A binder at this site on the Roadblock/LC7 domain-containing protein of a Micrarchaeota archaeon faces two kinds of chemistry: a strand edge offering backbone hydrogen bonds, and a largely nonpolar helical surface bordered by acidic loops. All structures and binding outcomes described here are computed rather than measured.

Target sequence: MEGMEGQALLGKLKERDIMAAIIGFDGSRIASNFGMQDGVENYSSSVFNVGDALLRQAGEAAEEVVITTDMGNLVLKKVDEGVLVVLIKTKDQYAFYKGLMGVEEPEAKNKEGK

Starting minibinder, 88 residues: DDDDDVELKEIEIEIYSPNHSKELIVKFKEDKGSDKDVEDVLKAVAKRLSRFLDDDDDDDDEDEIFELFVELFDKGDVIIRGLKKQQQ

Structure prediction before any mutation:
Amino acid sequence: MEGMEGQALLGKLKERDIMAAIIGFDGSRIASNFGMQDGVENYSSSVFNVGDALLRQAGEAAEEVVITTDMGNLVLKKVDEGVLVVLIKTKDQYAFYKGLMGVEEPEAKNKEGK
Amino acid sequence: DDDDDVELKEIEIEIYSPNHSKELIVKFKEDKGSDKDVEDVLKAVAKRLSRFLDDDDDDDDEDEIFELFVELFDKGDVIIRGLKKQQQ
Repeated sequence: MEGMEGQALLGKLKERDIMAAIIGFDGSRIASNFGMQDGVENYSSSVFNVGDALLRQAGEAAEEVVITTDMGNLVLKKVDEGVLVVLIKTKDQYAFYKGLMGVEEPEAKNKEGK
Repeated sequence: DDDDDVELKEIEIEIYSPNHSKELIVKFKEDKGSDKDVEDVLKAVAKRLSRFLDDDDDDDDEDEIFELFVELFDKGDVIIRGLKKQQQ
């Protein structure tokens, strides 16, 4: 029953018609708010892990992978339990997701300076 | 009958660091013309990205120091040109 935040997160996303799942880094299905096809969990963890490995070759780490296709955006966001997979079809869904996860528009200029 | 019967779809991958200060952009074209199938997209992405980590087939075609990626769209292939440090 850990991941109460995860279940609440998935529920909020589902209220906005945003399909999402939490996948362990090993490809295990931790939670989902939609009927996930076989293979999605393995490929989701694989994409994130490979992207993370690529950035680590440059001394970075991956926090979020955004895949843009003609059907919309697939977002793979690092969370404590693994990878949050989010299927975004509209700009409104993306805006809601960003607000929910705290990924607002960067206040580019002197955000750090306040 | 059909000219190019294969319709290529472009897939773009952006990978962000924790503070969004580093970004790698990878673009490639997928020869499956449809798809709403999330599994297929993820599979294509995983396969393409994996070739840049440890490619035994033809190593050292991209062994040069990475330069920032901007311009592989015209080839339809993608090379990650992020902040990779020089190889030993």

Each step makes replacements in the parent, the best binder up to that point.

## Step 1: Y16K/R48L/R51K

In the Y16K/R48L/R51K variant, predicted recognition of the target is intact, and the parent stays. K16 loses the tyrosine's packing against target V66 but keeps its backbone hydrogen bonds to target E63 and E64, suggesting that the ring is dispensable. Binder positions 48 and 51 make no lasting contact in either design.

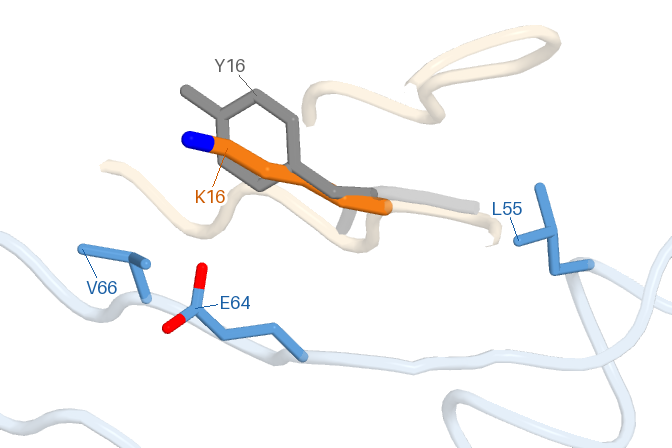
Y16K near target L55, E64 and V66, with the old side chain gray, the new one orange and target residues blue. Dashes in these pictures mark polar contacts in a single prediction; the discussion ignores those that don't recur across predictions.

## Step 2: E14W/S17M/L53Y

Following E14W/S17M/L53Y, predicted binding is far weaker, and no reliable complex emerges. In the parent, E14 pairs with the backbone of target V66, S17 only grazes the target, and L53 lies against target V50, A53 and L54. The larger side chains may crowd the interface, but their effects cannot be separated.

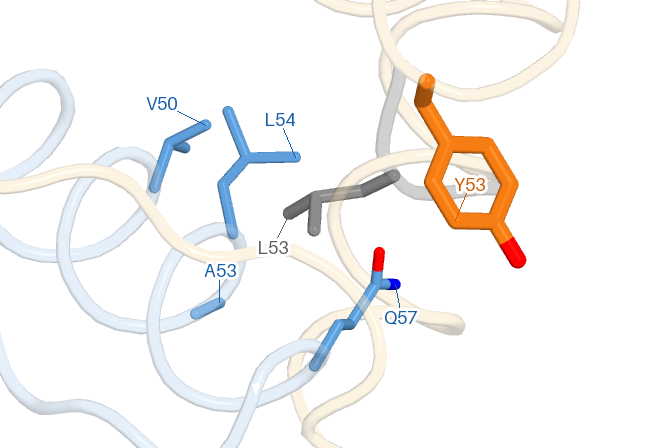
L53Y overlaid on the parent's pose, with target V50, A53, L54 and Q57.

## Step 3: I15L/L24A/K84A

Carrying I15L/L24A/K84A, the binder is predicted to bind like the parent, which is retained. L15 covers target G51, L55 and V65 as isoleucine does, so this patch appears to accept either shape. Binder position 24 still just brushes target L55, and position 84 has no steady partner.

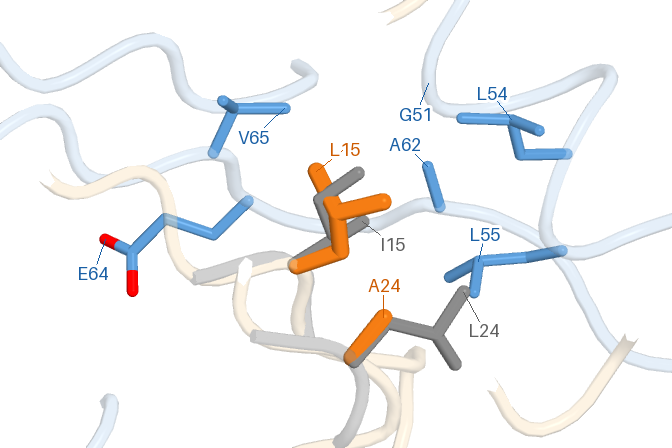
I15L/L24A with target G51, L54, L55, A62, E64 and V65.

## Step 4: E12A/I15V/E39K

In the E12A/I15V/E39K variant, modelled recognition is about the same, leaving the parent unchanged. A12 keeps the backbone bond to target T68, which needs no particular side chain. V15 holds the same nonpolar patch, and K39 adds target Q37 to G39 and Y43, while binder I13 loses target I67.

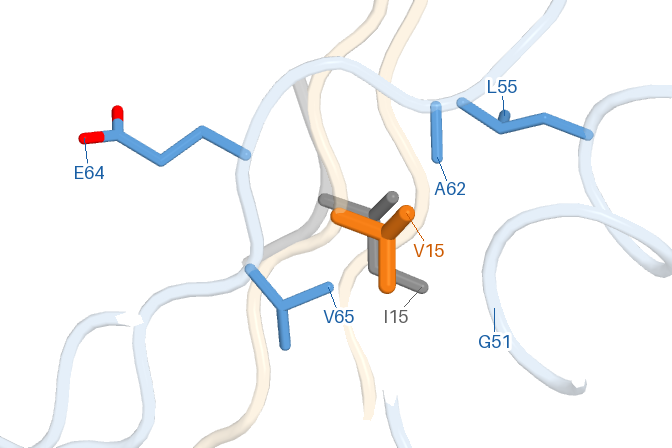
I15V with target G51, L55, A62, E64 and V65.

## Step 5: I13V/Y16F/L49A

Following I13V/Y16F/L49A, the binder is expected to bind far more weakly and cannot be placed with confidence. In the parent, I13 meets target I67, and L49 covers target V50 and L54. Shortening both removes hydrophobic surface, a likelier cause than losing a hydroxyl at position 16, where even lysine is tolerated.

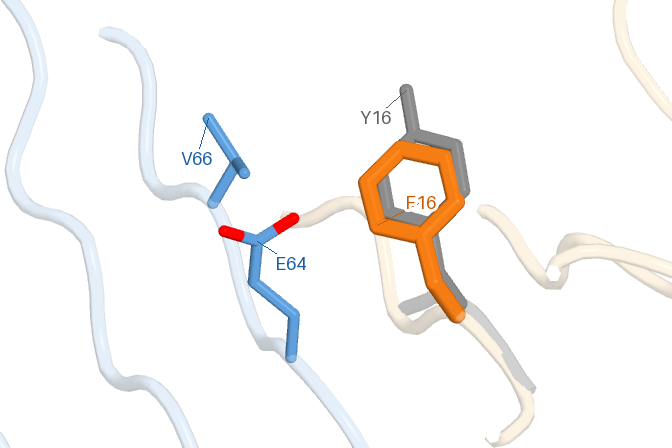
Y16F with target E64 and V66.

## Step 6: I11A/K36Q/V38G

Carrying I11A/K36Q/V38G, the binder is predicted to bind far worse than the parent, with no dependable pose. The parent's I11 and K36 touch target T69 and M71 respectively, and V38 nestles among target V40, L74 and L87. Glycine would vacate that cluster and may loosen the binder's helix, though the other replacements could contribute.

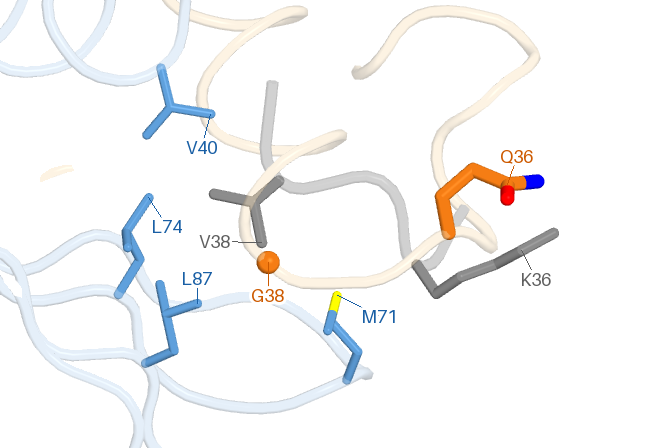
V38G/K36Q with target V40, M71, L74 and L87.

## Step 7: E14R/E39K/L83K

In the E14R/E39K/L83K variant, predicted recognition is better, and this design becomes the parent. R14 keeps the backbone bond to target V66, K39 still rests on target G39 and Y43, and position 83 remains without a steady contact. Binder Y16 gains packing against target E64. These contacts explain little. Added positive charge may suit the acidic target, although the earlier set containing E39K brings no gain.

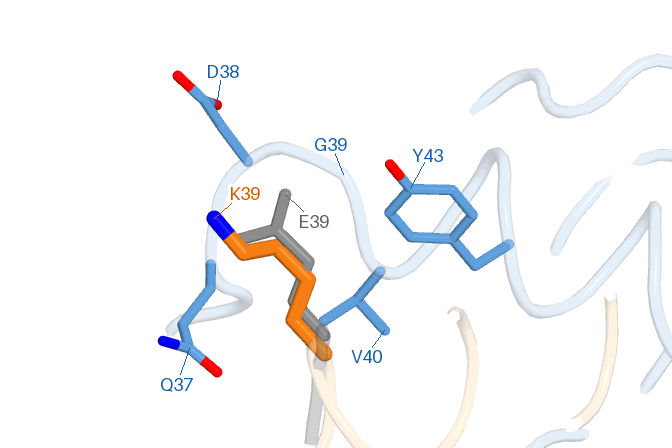
E39K with target Q37, D38, G39, V40 and Y43.

## Step 8: E12K/V45I/L49G

Following E12K/V45I/L49G, computed binding is far weaker, and the binder's placement is uncertain. Glycine removes the side chain covering target V50 and L54 and favors helices poorly, making it a plausible cause. Extra bulk at position 45, against target V47 and I67, or the charge reversal opposite target T68 may also matter.

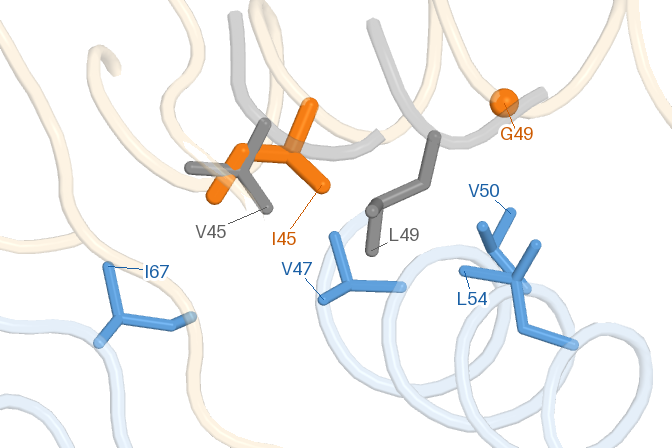
V45I/L49G with target V47, V50, L54 and I67.

## Step 9: E12M/I15D/L49M

Carrying E12M/I15D/L49M, the binder is expected to bind far worse than the parent and yields no convincing complex. Aspartate would bury a charge against target G51, L55 and V65, where aliphatic residues fit. This seems costlier than methionine at the backbone-paired position 12 or the nonpolar position 49, but none is tested alone.

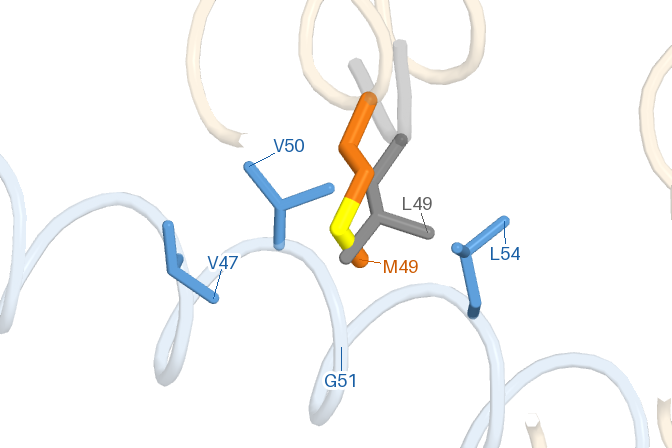
L49M with target V47, V50, G51 and L54.

## Step 10: R14S/Y16P/F69Y

In the R14S/Y16P/F69Y variant, modelled recognition is far poorer. P16 loses the backbone bonds to target E63 and E64, consistent with proline lacking an amide hydrogen and disrupting strand pairing. S14 keeps its bond to target V66 but gives up a positive charge. Binder position 69 stays out of steady contact.

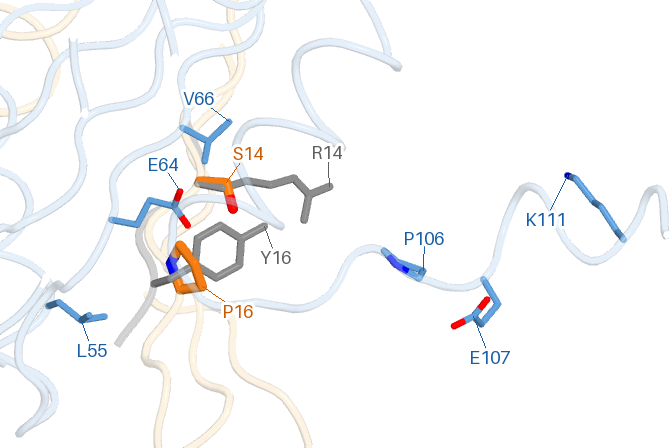
Y16P/R14S with target L55, E64, V66, P106, E107 and K111.

## Step 11: S17P/F52L/D54F

Following S17P/F52L/D54F, the binder is predicted to bind more strongly and becomes the parent. P17 retains serine's contact with target E60 and adds packing on target L55. Here proline lies just beyond the paired strand, where it may usefully stiffen the loop. L52 meets target L54 as phenylalanine does, and binder position 54 has no stable contact before or after. The gain belongs to the set as a whole.

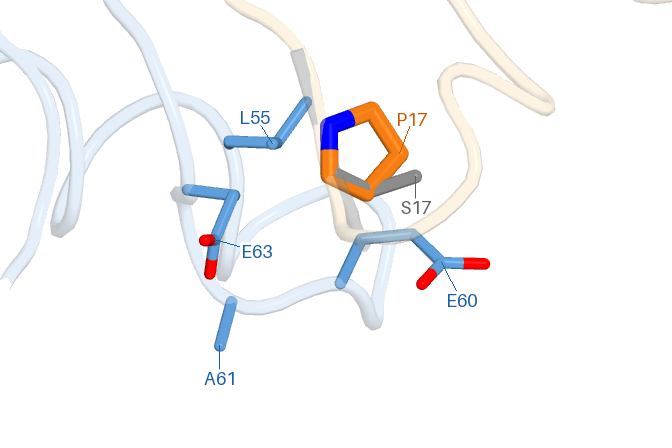
S17P with target L55, E60, A61 and E63.

## Step 12: Y16K/K47R/L49A

Carrying Y16K/K47R/L49A, the binder is computed to bind far worse than the parent. K16 keeps its backbone bonds and gains salt bridges to target E64 and E105, while position 47 makes no lasting contact. A49, however, scarcely reaches target V50 and L54. Binder I13 also loses target I67, and K22 its salt bridge to target E60. The lost packing probably outweighs the new ion pairs.

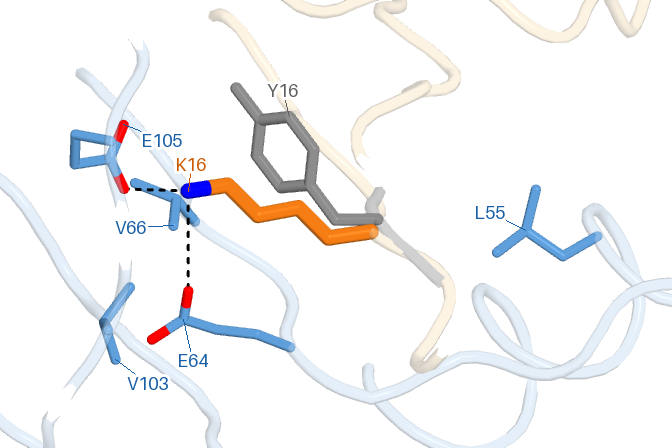
Y16K with target L55, E64, V66, V103 and E105.

## Step 13: D37L/K39D/R48L

In the D37L/K39D/R48L variant, predicted recognition is far poorer. L37 loses the hydrogen bond to target Q37, and D39 leaves target G39 and Y43. The binder shifts, bringing L48 onto target Y43 and L74 and taking V38 off target L74 and L87. Losing a polar anchor and adding a competing hydrophobic patch may together displace the helix.

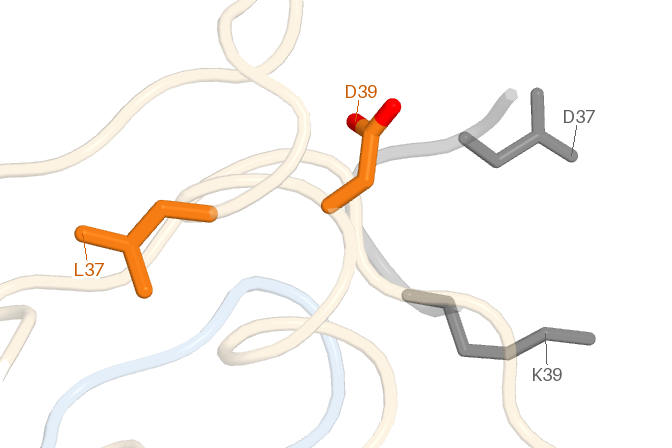
K39D/D37L, with the parent overlaid on the new pose and no target residue near enough to draw.

## Step 14: Y16R/H20W/L49R

Following Y16R/H20W/L49R, modelled binding is far weaker, without a trustworthy pose. R49 would put a charge against nonpolar target V50 and L54, and W20 replaces a histidine that hydrogen-bonds to target E64 and touches P106. Either seems more damaging than R16, given the tolerance for lysine there.

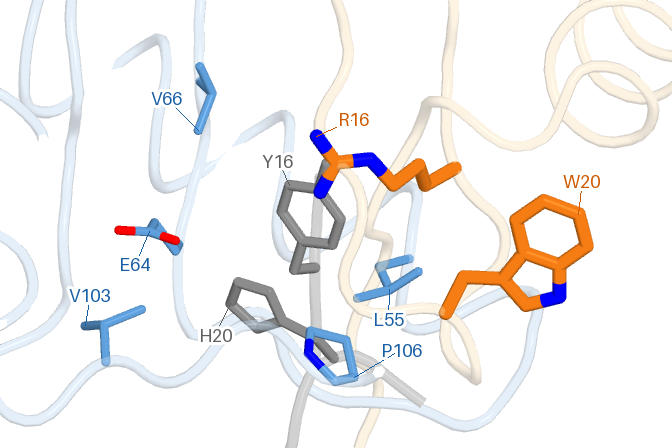
Y16R/H20W overlaid on the parent's pose, with target L55, E64, V66, V103 and P106.

## Step 15: P18I/L42Y/K43V

Carrying P18I/L42Y/K43V, the binder is predicted to bind worse than the parent. Y42 keeps leucine's contacts and also reaches target V47, I67, L76 and V85, but its bulk and hydroxyl may fit this nonpolar pocket poorly. I18 largely loses proline's contact with target E63, another possible cost, while V43 remains against target Y43.

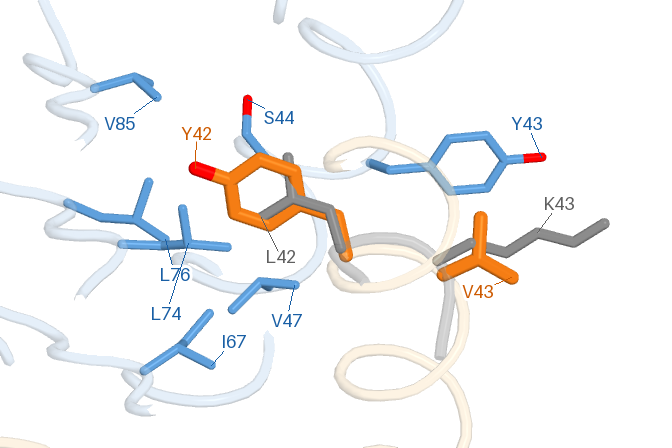
L42Y/K43V with target Y43, S44, V47, I67, L74, L76 and V85.

## Step 16: V38I/L52Y/L72M

In the V38I/L52Y/L72M variant, computed recognition is poorer. I38 adds target V40 to its partners, but Y52 only skims target L54, M72 leaves target A58, and binder L24 loses target L54. Looser packing at this end of the target helix may outweigh the added contact.

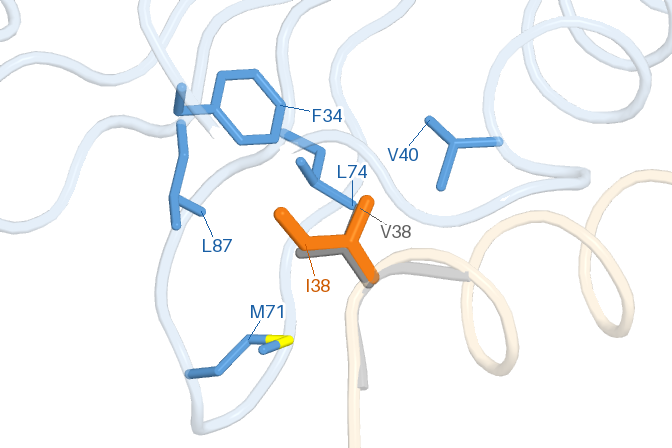
V38I with target F34, V40, M71, L74 and L87.

## The resulting design and the target's preferences

The best design comes from step 11, carries E14R/S17P/E39K/F52L/D54F/L83K, and is predicted to bind far better than the starting binder, with a confidently modelled interface.

Final sequence: DDDDDVELKEIEIRIYPPNHSKELIVKFKEDKGSDKDVKDVLKAVAKRLSRLLFDDDDDDDEDEIFELFVELFDKGDVIIRGKKKQQQ

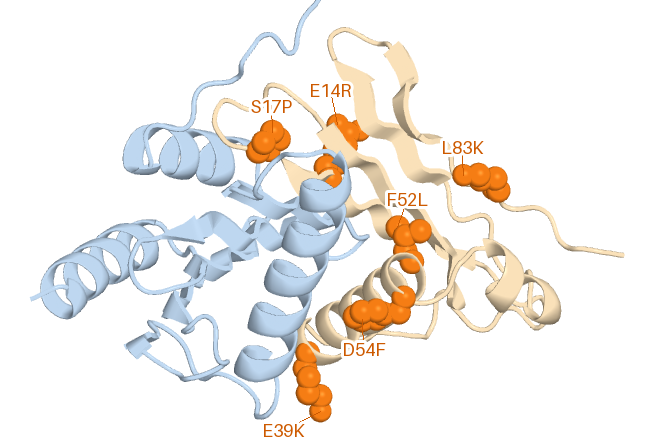
The final complex, with the target pale blue, the binder pale orange and side chains that differ from the start as orange spheres.

The predictions favor a binder strand whose backbone at positions 12, 14 and 16 pairs with target T68, V66, E64 and E63. Side chains there can vary, whereas position 15 suits an aliphatic residue: isoleucine, leucine or valine. Alongside it, they favor a helix presenting medium-sized hydrophobic residues at 38, 42, 45, 49, 52 and 53. Every set that replaces binder L49 fares far worse, making leucine the safest choice against target V50 and L54. Basic residues at 14 and 39 and a loop proline at 17 accompany the predicted gains, though none is isolated.

With the same caution, the predictions argue against proline within the paired strand, charge at 15 or 49, truncation at 38 or 49, and tyrosine at 42, 52 or 53. They favor preserving strand pairing and snug nonpolar packing over simply adding contacts.